# Fitting a minibinder to a nucleoside-diphosphate kinase

The surface covered by this binder was rich in arginine. It belonged to a nucleoside-diphosphate kinase from the Parcubacteria group, and it combined a positively charged helical stretch with neighboring nonpolar and aromatic side chains.

Target sequence: MNKQVHLERTLVLLKPDAIHRGIVGEILHRFERVGAKMTGLKLLVSERDTAMKHYGEDLARRRGEVVRQRMIAMLTSGSIIAIVFEGVDMVEVARKLVGATEPKNAVPGTIRGDFAHVSYRYADEKGIGIFNLIHASASPEEAEAEIAVWFKQEELVIHNPDYTHYTLREED

Starting minibinder, 65 residues: MKNYTIEEKKDKLRLIFASRGLFPILTDEIVEEIVEKSKDADEMVEKARELIESGKLENDEDFDI

In silico complex, binder last:
Amino acid sequence: MNKQVHLERTLVLLKPDAIHRGIVGEILHRFERVGAKMTGLKLLVSERDTAMKHYGEDLARRRGEVVRQRMIAMLTSGSIIAIVFEGVDMVEVARKLVGATEPKNAVPGTIRGDFAHVSYRYADEKGIGIFNLIHASASPEEAEAEIAVWFKQEELVIHNPDYTHYTLREED
Amino acid sequence: MKNYTIEEKKDKLRLIFASRGLFPILTDEIVEEIVEKSKDADEMVEKARELIESGKLENDEDFDI
């Protein structure tokens, strides 16, 4: 009965541009301020195979193989930080915090709107993956698949978070 | 563009459209229609805009990557 259905996980990646810009702390603060629980965190340089699983067939279908290869190249071009956040409706909350995928269209107050300004047109003219700082999973199904791509089970802290005392009224 | 495979046509159209701020979800049928009925990149963009405005072509500008 009490299945933790109100808590969901999402994957966030801080991309190499966010790390080079030195804004990791600013970004993490945004998630902490809304009460998101971090259950996994690691700094790594992505293997190409892992990036190919992350940026897979759906990206190729929607934006083409050229864009897919550029995003894989960008993601493997330097260090990234992979993070699992957990909370109520956390997939949607994280996407709200991140803002529109194209920084030019991300509103002020969002991570992309506050810290980036480039466009898809600019990225295409330069032949690169767009510098948009951060990835956040698009749906709960995508989030669980992406967490499995980036984290092993032992790298995650699985815990009934203390904030359920202050944010949710647990039945029973 | 006649000598390209359908996937090569899609890739070329995507680059043209992205330079103009368009991100349509392209199908084989739409690609062939745009290529057949357009003599240059400007006409291709105009055709894509018409299809998007009429609802016949989805513009995927909100897809997160």
């Amino acid at each position: 009965m009490n299945k933790q259905v109100h808590l969901e996980r999402t994957l966030v990646l801080l991309k190499p541009d966010a790390i080079h810009r030195g804004i990791v702390g600013e970004i993490l603060h945004r998630f902490e301020r809304v009460g998101a629980k971090m259950t996994g965190l690691k700094l790594l340089v992505s293997e190409r195979d892992t990036a190919m699983k992350h940026y897979g067939e759906d990206l190729a279908r929607r934006r083409g193989e050229v864009v897919r290869q550029r995003m894989i190249a960008m993601l493997t071009s330097g260090s990234i930080i992979a993070i699992v956040f957990e909370g109520v409706d956390m997939v949607e909350v994280a996407r709200k915090l991140v803002g529109a995928t194209e920084p030019k269209n991300a509103v002020p107050g969002t991570i992309r709107g506050d810290f980036a300004h480039v466009s898809y047109r600019y990225a295409d003219e330069k032949g690169i993956g767009i510098f948009n700082l951060i990835h956040a999973s698009a749906s709960p199904e995508e989030a669980e698949a992406e967490i499995a791509v980036w984290f092993k089970q032992e790298e995650l802290v699985i815990h009934n978070p203390d904030y359920t005392h202050y944010t949710l009224r647990e039945e029973d | 563009m006649k000598n390209y495979t359908i996937e090569e046509k899609k890739d070329k159209l995507r680059l043209i459209f992205a330079s103009r701020g368009l991100f349509p979800i392209l199908t084989d049928e739409i690609v062939e229609e745009i290529v057949e009925k357009s003599k240059d990149a400007d006409e291709m963009v105009e055709k894509a805009r018409e299809l998007i405005e009429s609802g016949k072509l989805e513009n995927d500008e909100d897809f997160d990557i």

The binder met this surface with its first helix, the following loop and its acidic C-terminal tail. Each variant made one substitution in the working design, the best sequence up to that point, and was compared with it. All structures and binding effects described here were computed, not measured.

## Ile25→Asp

The binder's loop residue Ile25 rested against target Arg62. Replacing it with aspartate was predicted to weaken binding, and no reliable pose emerged. Although an acid can pair with arginine, the nonpolar contact may have mattered more.

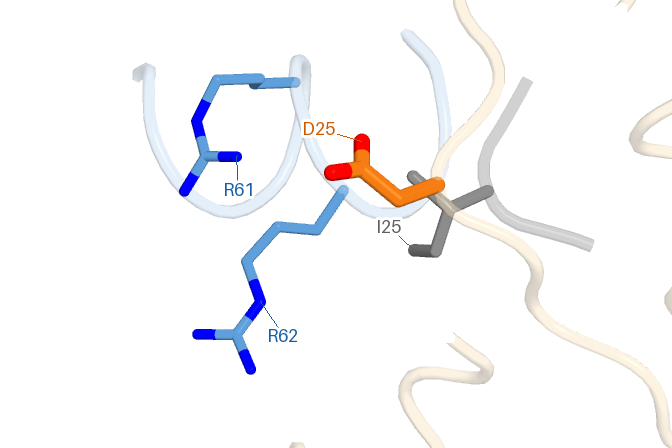
Ile25→Asp beside target Arg61 and Arg62, with the old side chain in gray, the new one in orange and target residues in blue. The close-ups each come from a single predicted structure, whose polar contacts are dashed; the text goes by what most predictions agree on, which may be fewer bonds.

## Ile25→Pro

Proline next replaced the same isoleucine beside target Arg62. It came out behind in the prediction, with the binder's placement uncertain. Both results suggested that isoleucine's shape suited this loop.

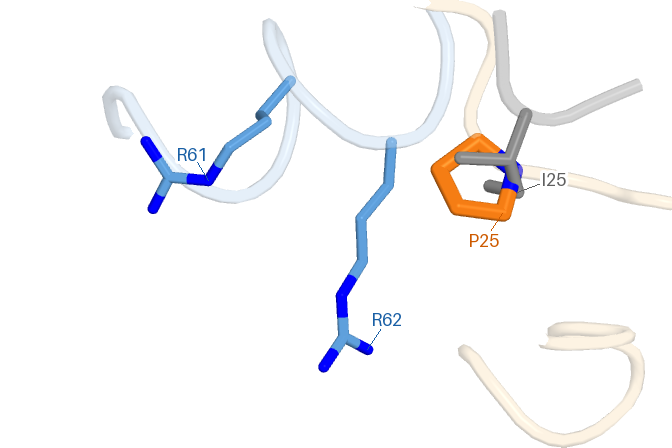
Ile25→Pro near target Arg61 and Arg62.

## Ser19→Gln

Ser19, in the binder's first helix, only grazed target Arg121. The glutamine variant was inferior by the score and gave no dependable pose. A longer side chain may have been hard to accommodate.

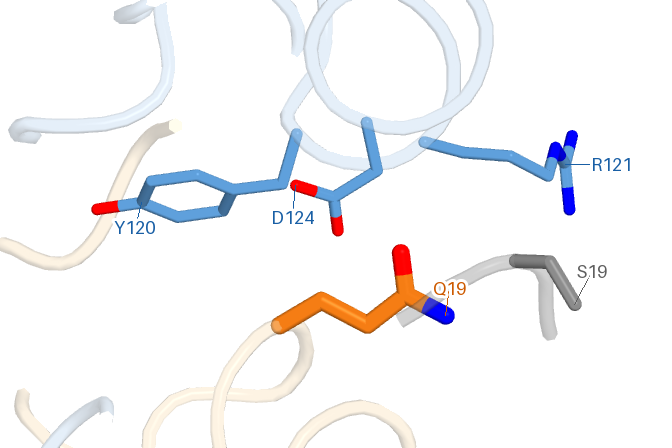
Ser19→Gln overlaid on the earlier design's pose, with target Tyr120, Arg121 and Asp124.

## Arg14→Asp

The binder's helical Arg14 hydrogen-bonded to the backbone of target Arg61 and lay against Arg63 and Gly64. Aspartate here was predicted to weaken binding. The complex could not be modelled confidently, but aspartate was probably too short to replace those contacts.

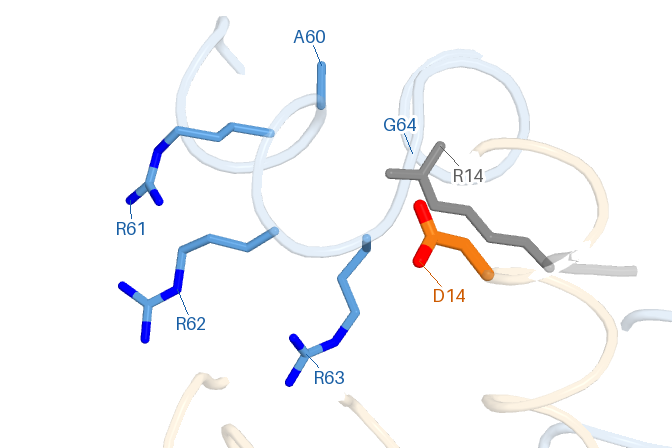
Arg14→Asp alongside target Ala60 through Gly64.

## Asp60→Glu

In the binder's tail, Asp60 formed salt bridges with target Arg62 and Arg63, plus a backbone hydrogen bond to the latter. Glutamate came out behind in the prediction, without a trustworthy pose. Since the charge was unchanged, the acid's reach likely mattered.

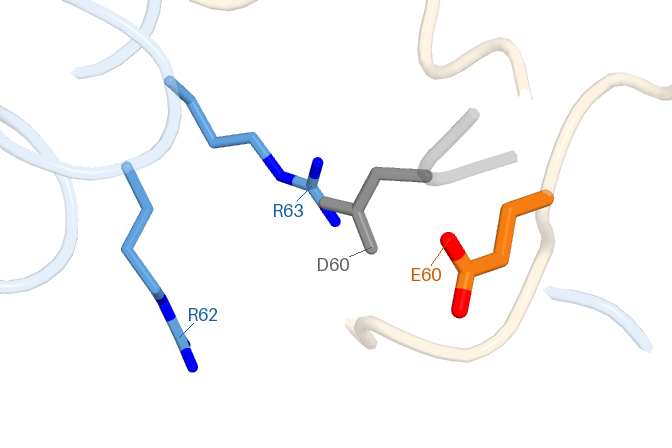
Asp60→Glu with target Arg62 and Arg63.

## Phe63→Met

The tail's Phe63 leaned on target Leu59, Arg62 and Arg63, and its backbone bonded to Thr101. Methionine scored about the same and was not adopted. It preserved those contacts, suggesting that a ring was not essential. Elsewhere, binder Asp60 lost its backbone bond to Arg63, Asp64 a bond to Thr101, and Ile65 its contact with Tyr120.

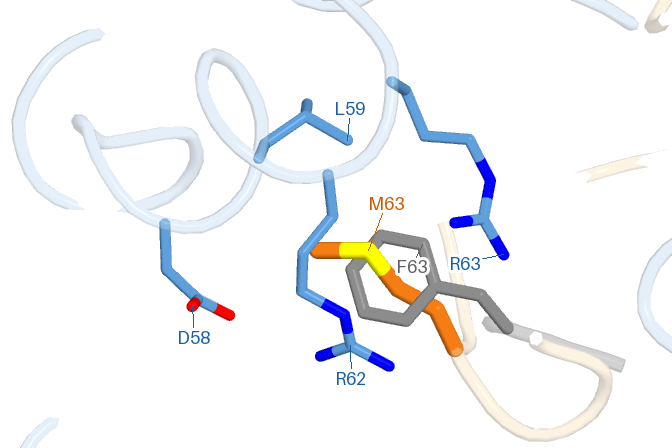
Phe63→Met among target Asp58, Leu59, Arg62 and Arg63.

## Ile65→Val

The binder's terminal Ile65 touched target Met71, Tyr120 and Ile130, while its backbone bonded to Lys15 and Tyr55. Valine left predicted binding essentially unchanged, so isoleucine stayed. The smaller residue kept the backbone bonds and Met71, implying that the other contacts had contributed little.

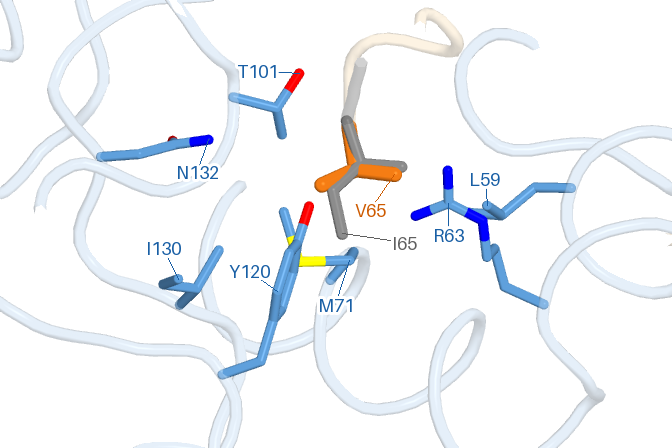
Ile65→Val with surrounding target residues, including Met71, Tyr120 and Ile130.

## Phe23→Tyr

Phe23, in the binder's loop, lay against target Arg63 and Tyr120. Tyrosine came out level in the prediction and was not kept. It retained that packing and hydrogen-bonded to target Glu102, while a backbone bond to Thr101 shifted from binder Phe63 to Ile65. The hydroxyl's new bond may only have replaced one with water.

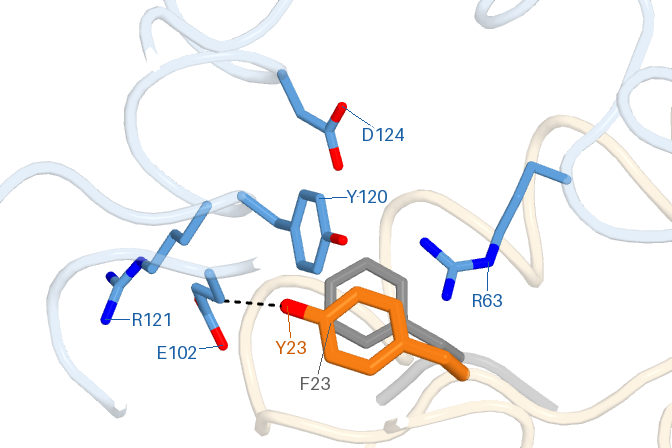
Phe23→Tyr near target Arg63, Glu102 and Tyr120.

## Leu15→Tyr

The binder's helical Leu15 had no consistent target contact. With tyrosine there, the score hardly moved, and leucine remained. The ring reached target Asp124, a contact that was apparently of little value.

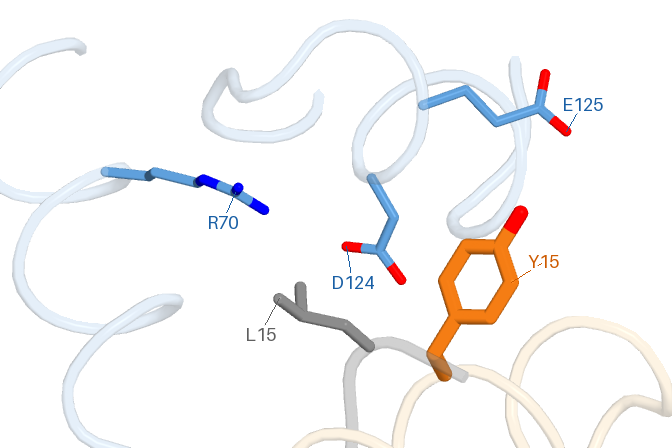
Leu15→Tyr with target Arg70, Asp124 and Glu125.

## Ser19→Leu

Binder Ser19, just brushing target Arg121, was changed to leucine. This variant was inferior by the score, and its pose was unresolved. As with glutamine, added bulk was a plausible cause, though no contacts confirmed it.

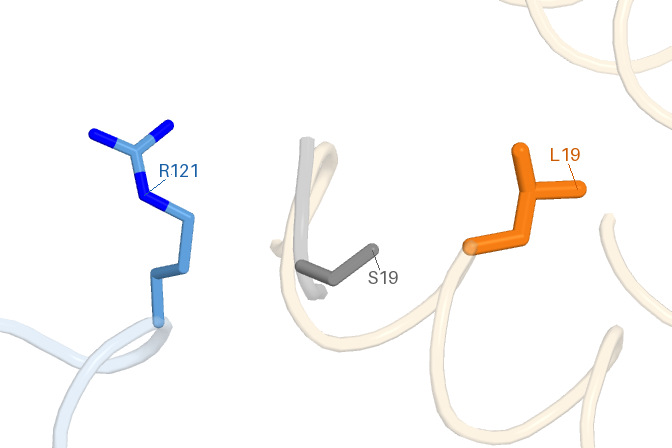
Ser19→Leu superimposed on the earlier design's pose, beside target Arg121.

## Asp11→Glu

Asp11, on the binder's first helix, made only glancing contact with target Val66. Glutamate made no clear difference to predicted binding and was set aside. It settled against Val66, but binder Ile65 lost touch with target Tyr120, perhaps offsetting any gain.

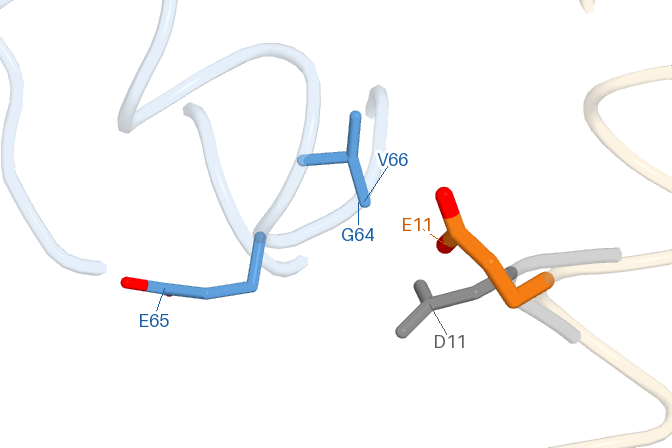
Asp11→Glu next to target Gly64, Glu65 and Val66.

## Arg14→Tyr

Tyrosine replaced binder Arg14, which had bonded to the backbone of target Arg61 and touched Arg63 and Gly64. The variant was predicted to strengthen binding and became the working design.

Tyr14 kept those interactions and added packing against target Arg62. Nearby, binder Asp11 bonded to the backbone of target Glu65, and both Asp11 and Leu15 met target Val66. Unlike aspartate, tyrosine probably preserved the necessary reach while removing a positive charge from beside the target's arginines.

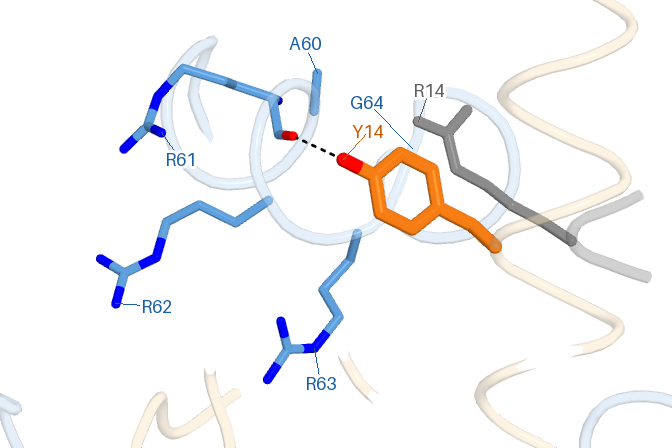
Arg14→Tyr alongside target Ala60 through Gly64.

## Pro24→Ser

The binder's loop residue Pro24 scarcely contacted target Arg62. Serine came out far behind in the prediction, and no convincing pose was found. So slight a contact could not explain the drop; proline's rigidity may have positioned its neighbors Phe23 and Ile25.

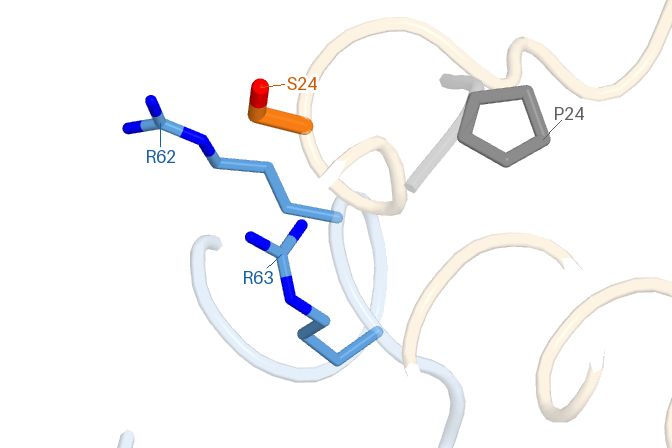
Pro24→Ser laid onto the earlier design's pose, with target Arg62 and Arg63.

## Ile65→Phe

In the working design, Ile65 now touched target Met71 and retained its backbone bonds to Lys15 and Tyr55. Phenylalanine was superior by the score and was carried forward.

The ring contacted target Leu59, Arg63, Val67, Met71, Thr101 and Tyr120, probably filling a pocket that isoleucine and valine left partly empty. The Lys15 bond persisted, though the Tyr55 bond was absent from this model. Binder Asp11 also gained a bond to the backbone of target Val66.

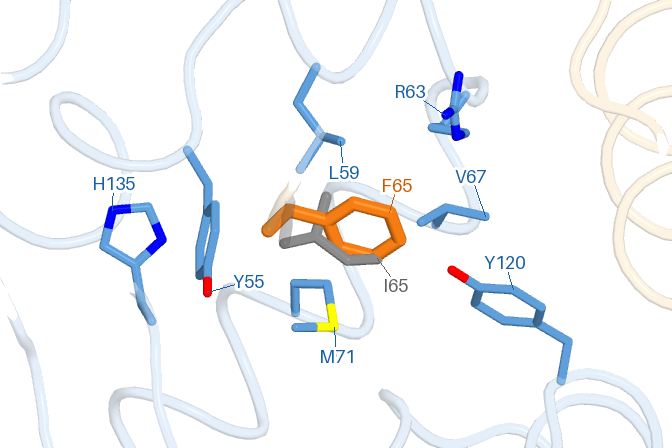
Ile65→Phe among target residues including Leu59, Val67, Met71 and Tyr120.

## Ala18→Met

Ala18, in the binder's first helix, sat against target Tyr120. Methionine was predicted to strengthen binding greatly and joined the working design.

Met18 kept the Tyr120 contact and extended to target Arg63 and Val67. Binder Phe65 touched these same residues, so the flexible, nonpolar methionine may have completed a cluster linking helix, tail and target.

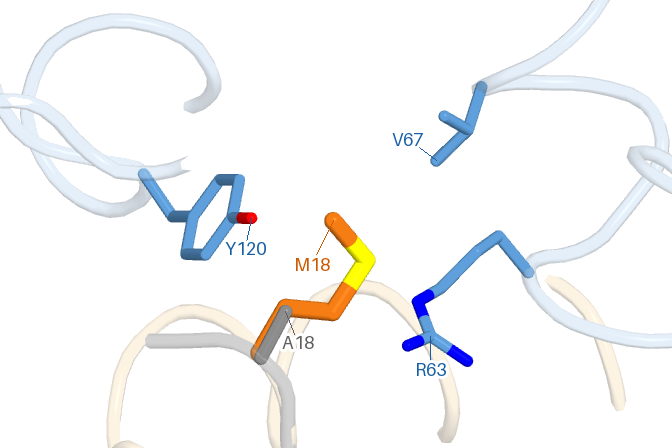
Ala18→Met with target Arg63, Val67 and Tyr120.

## Phe65→Leu

Binder Phe65 held its pocket contacts, now with backbone bonds to both target Lys15 and Tyr55. Leucine was inferior by the score, so phenylalanine stayed. The backbone bonds and the remaining packing survived, but contact with target Arg63 and Val67 disappeared, suggesting that the ring's reach was useful.

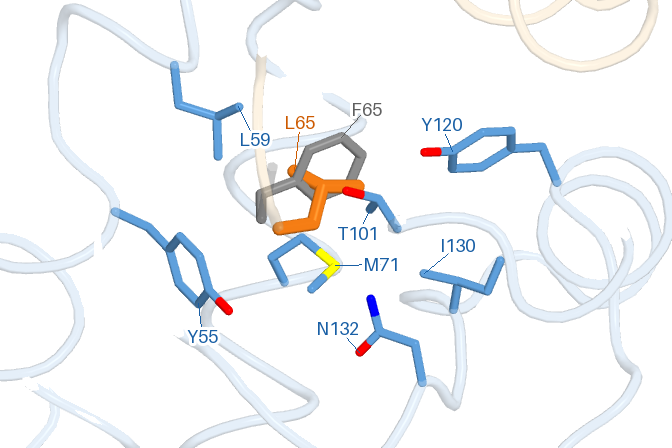
Phe65→Leu amid target residues including Tyr55, Leu59, Met71 and Tyr120.

## Asp11→Gln

By now, binder Asp11 nestled against target Gly64, Glu65 and Val66, bonding to the backbone of the latter two. Glutamine came out far behind in the prediction and was dropped.

It made the same contacts, and binder Leu15 gained one with target Val66, so the contacts did not explain the result. Charge might have: backbone NH groups near the start of a helix favor an acid, and glutamate had been tolerated earlier.

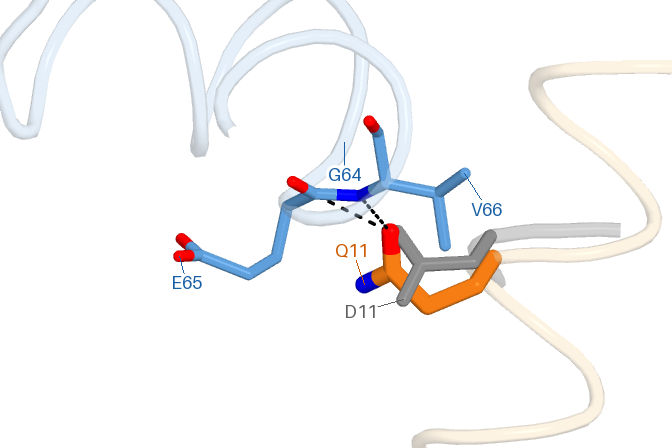
Asp11→Gln beside target Gly64, Glu65 and Val66.

## The resulting design

The best design overall carried Arg14→Tyr/Ala18→Met/Ile65→Phe. It came out far ahead of the start in the prediction, with a confidently modelled interface.

Final sequence: MKNYTIEEKKDKLYLIFMSRGLFPILTDEIVEEIVEKSKDADEMVEKARELIESGKLENDEDFDF

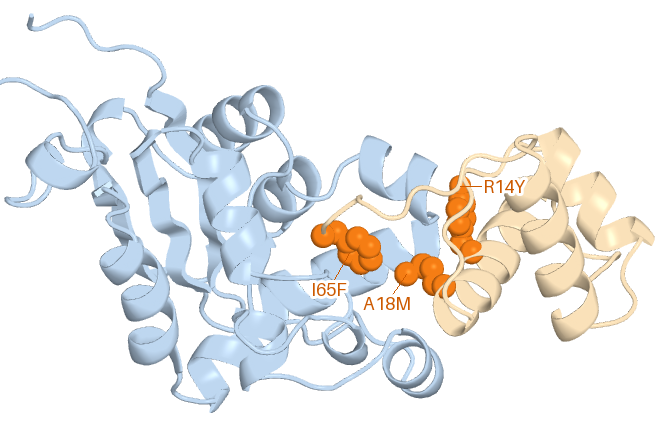
The whole final complex, with the target in pale blue, the binder in pale orange and the side chains from Arg14→Tyr/Ala18→Met/Ile65→Phe as orange spheres.

## What this target wants from a binder

The predictions favored large nonpolar side chains around target Arg63, Val67 and Tyr120, supplied by methionine at binder position 18 and phenylalanine at 65. At position 14 they favored tyrosine, which was uncharged yet long enough to bond to the backbone of target Arg61.

Acids were favored at particular binder sites: position 11, facing the backbone of target Glu65 and Val66, and position 60, where aspartate paired with target Arg62 and Arg63. Binder Asp64 also paired with target Arg112, though it was never varied. Packing from binder Phe23, Ile25 and Phe63 rounded out the interface, with tyrosine tolerated at 23 and methionine at 63.

The predictions argued against enlarging binder Ser19, replacing Pro24 or Ile25, lengthening Asp60, shrinking Phe65 or exchanging Asp11 for a neutral amide. Nor did they reward simply adding negative charge: despite the nearby arginines, aspartate at 14 or 25 was predicted to weaken binding.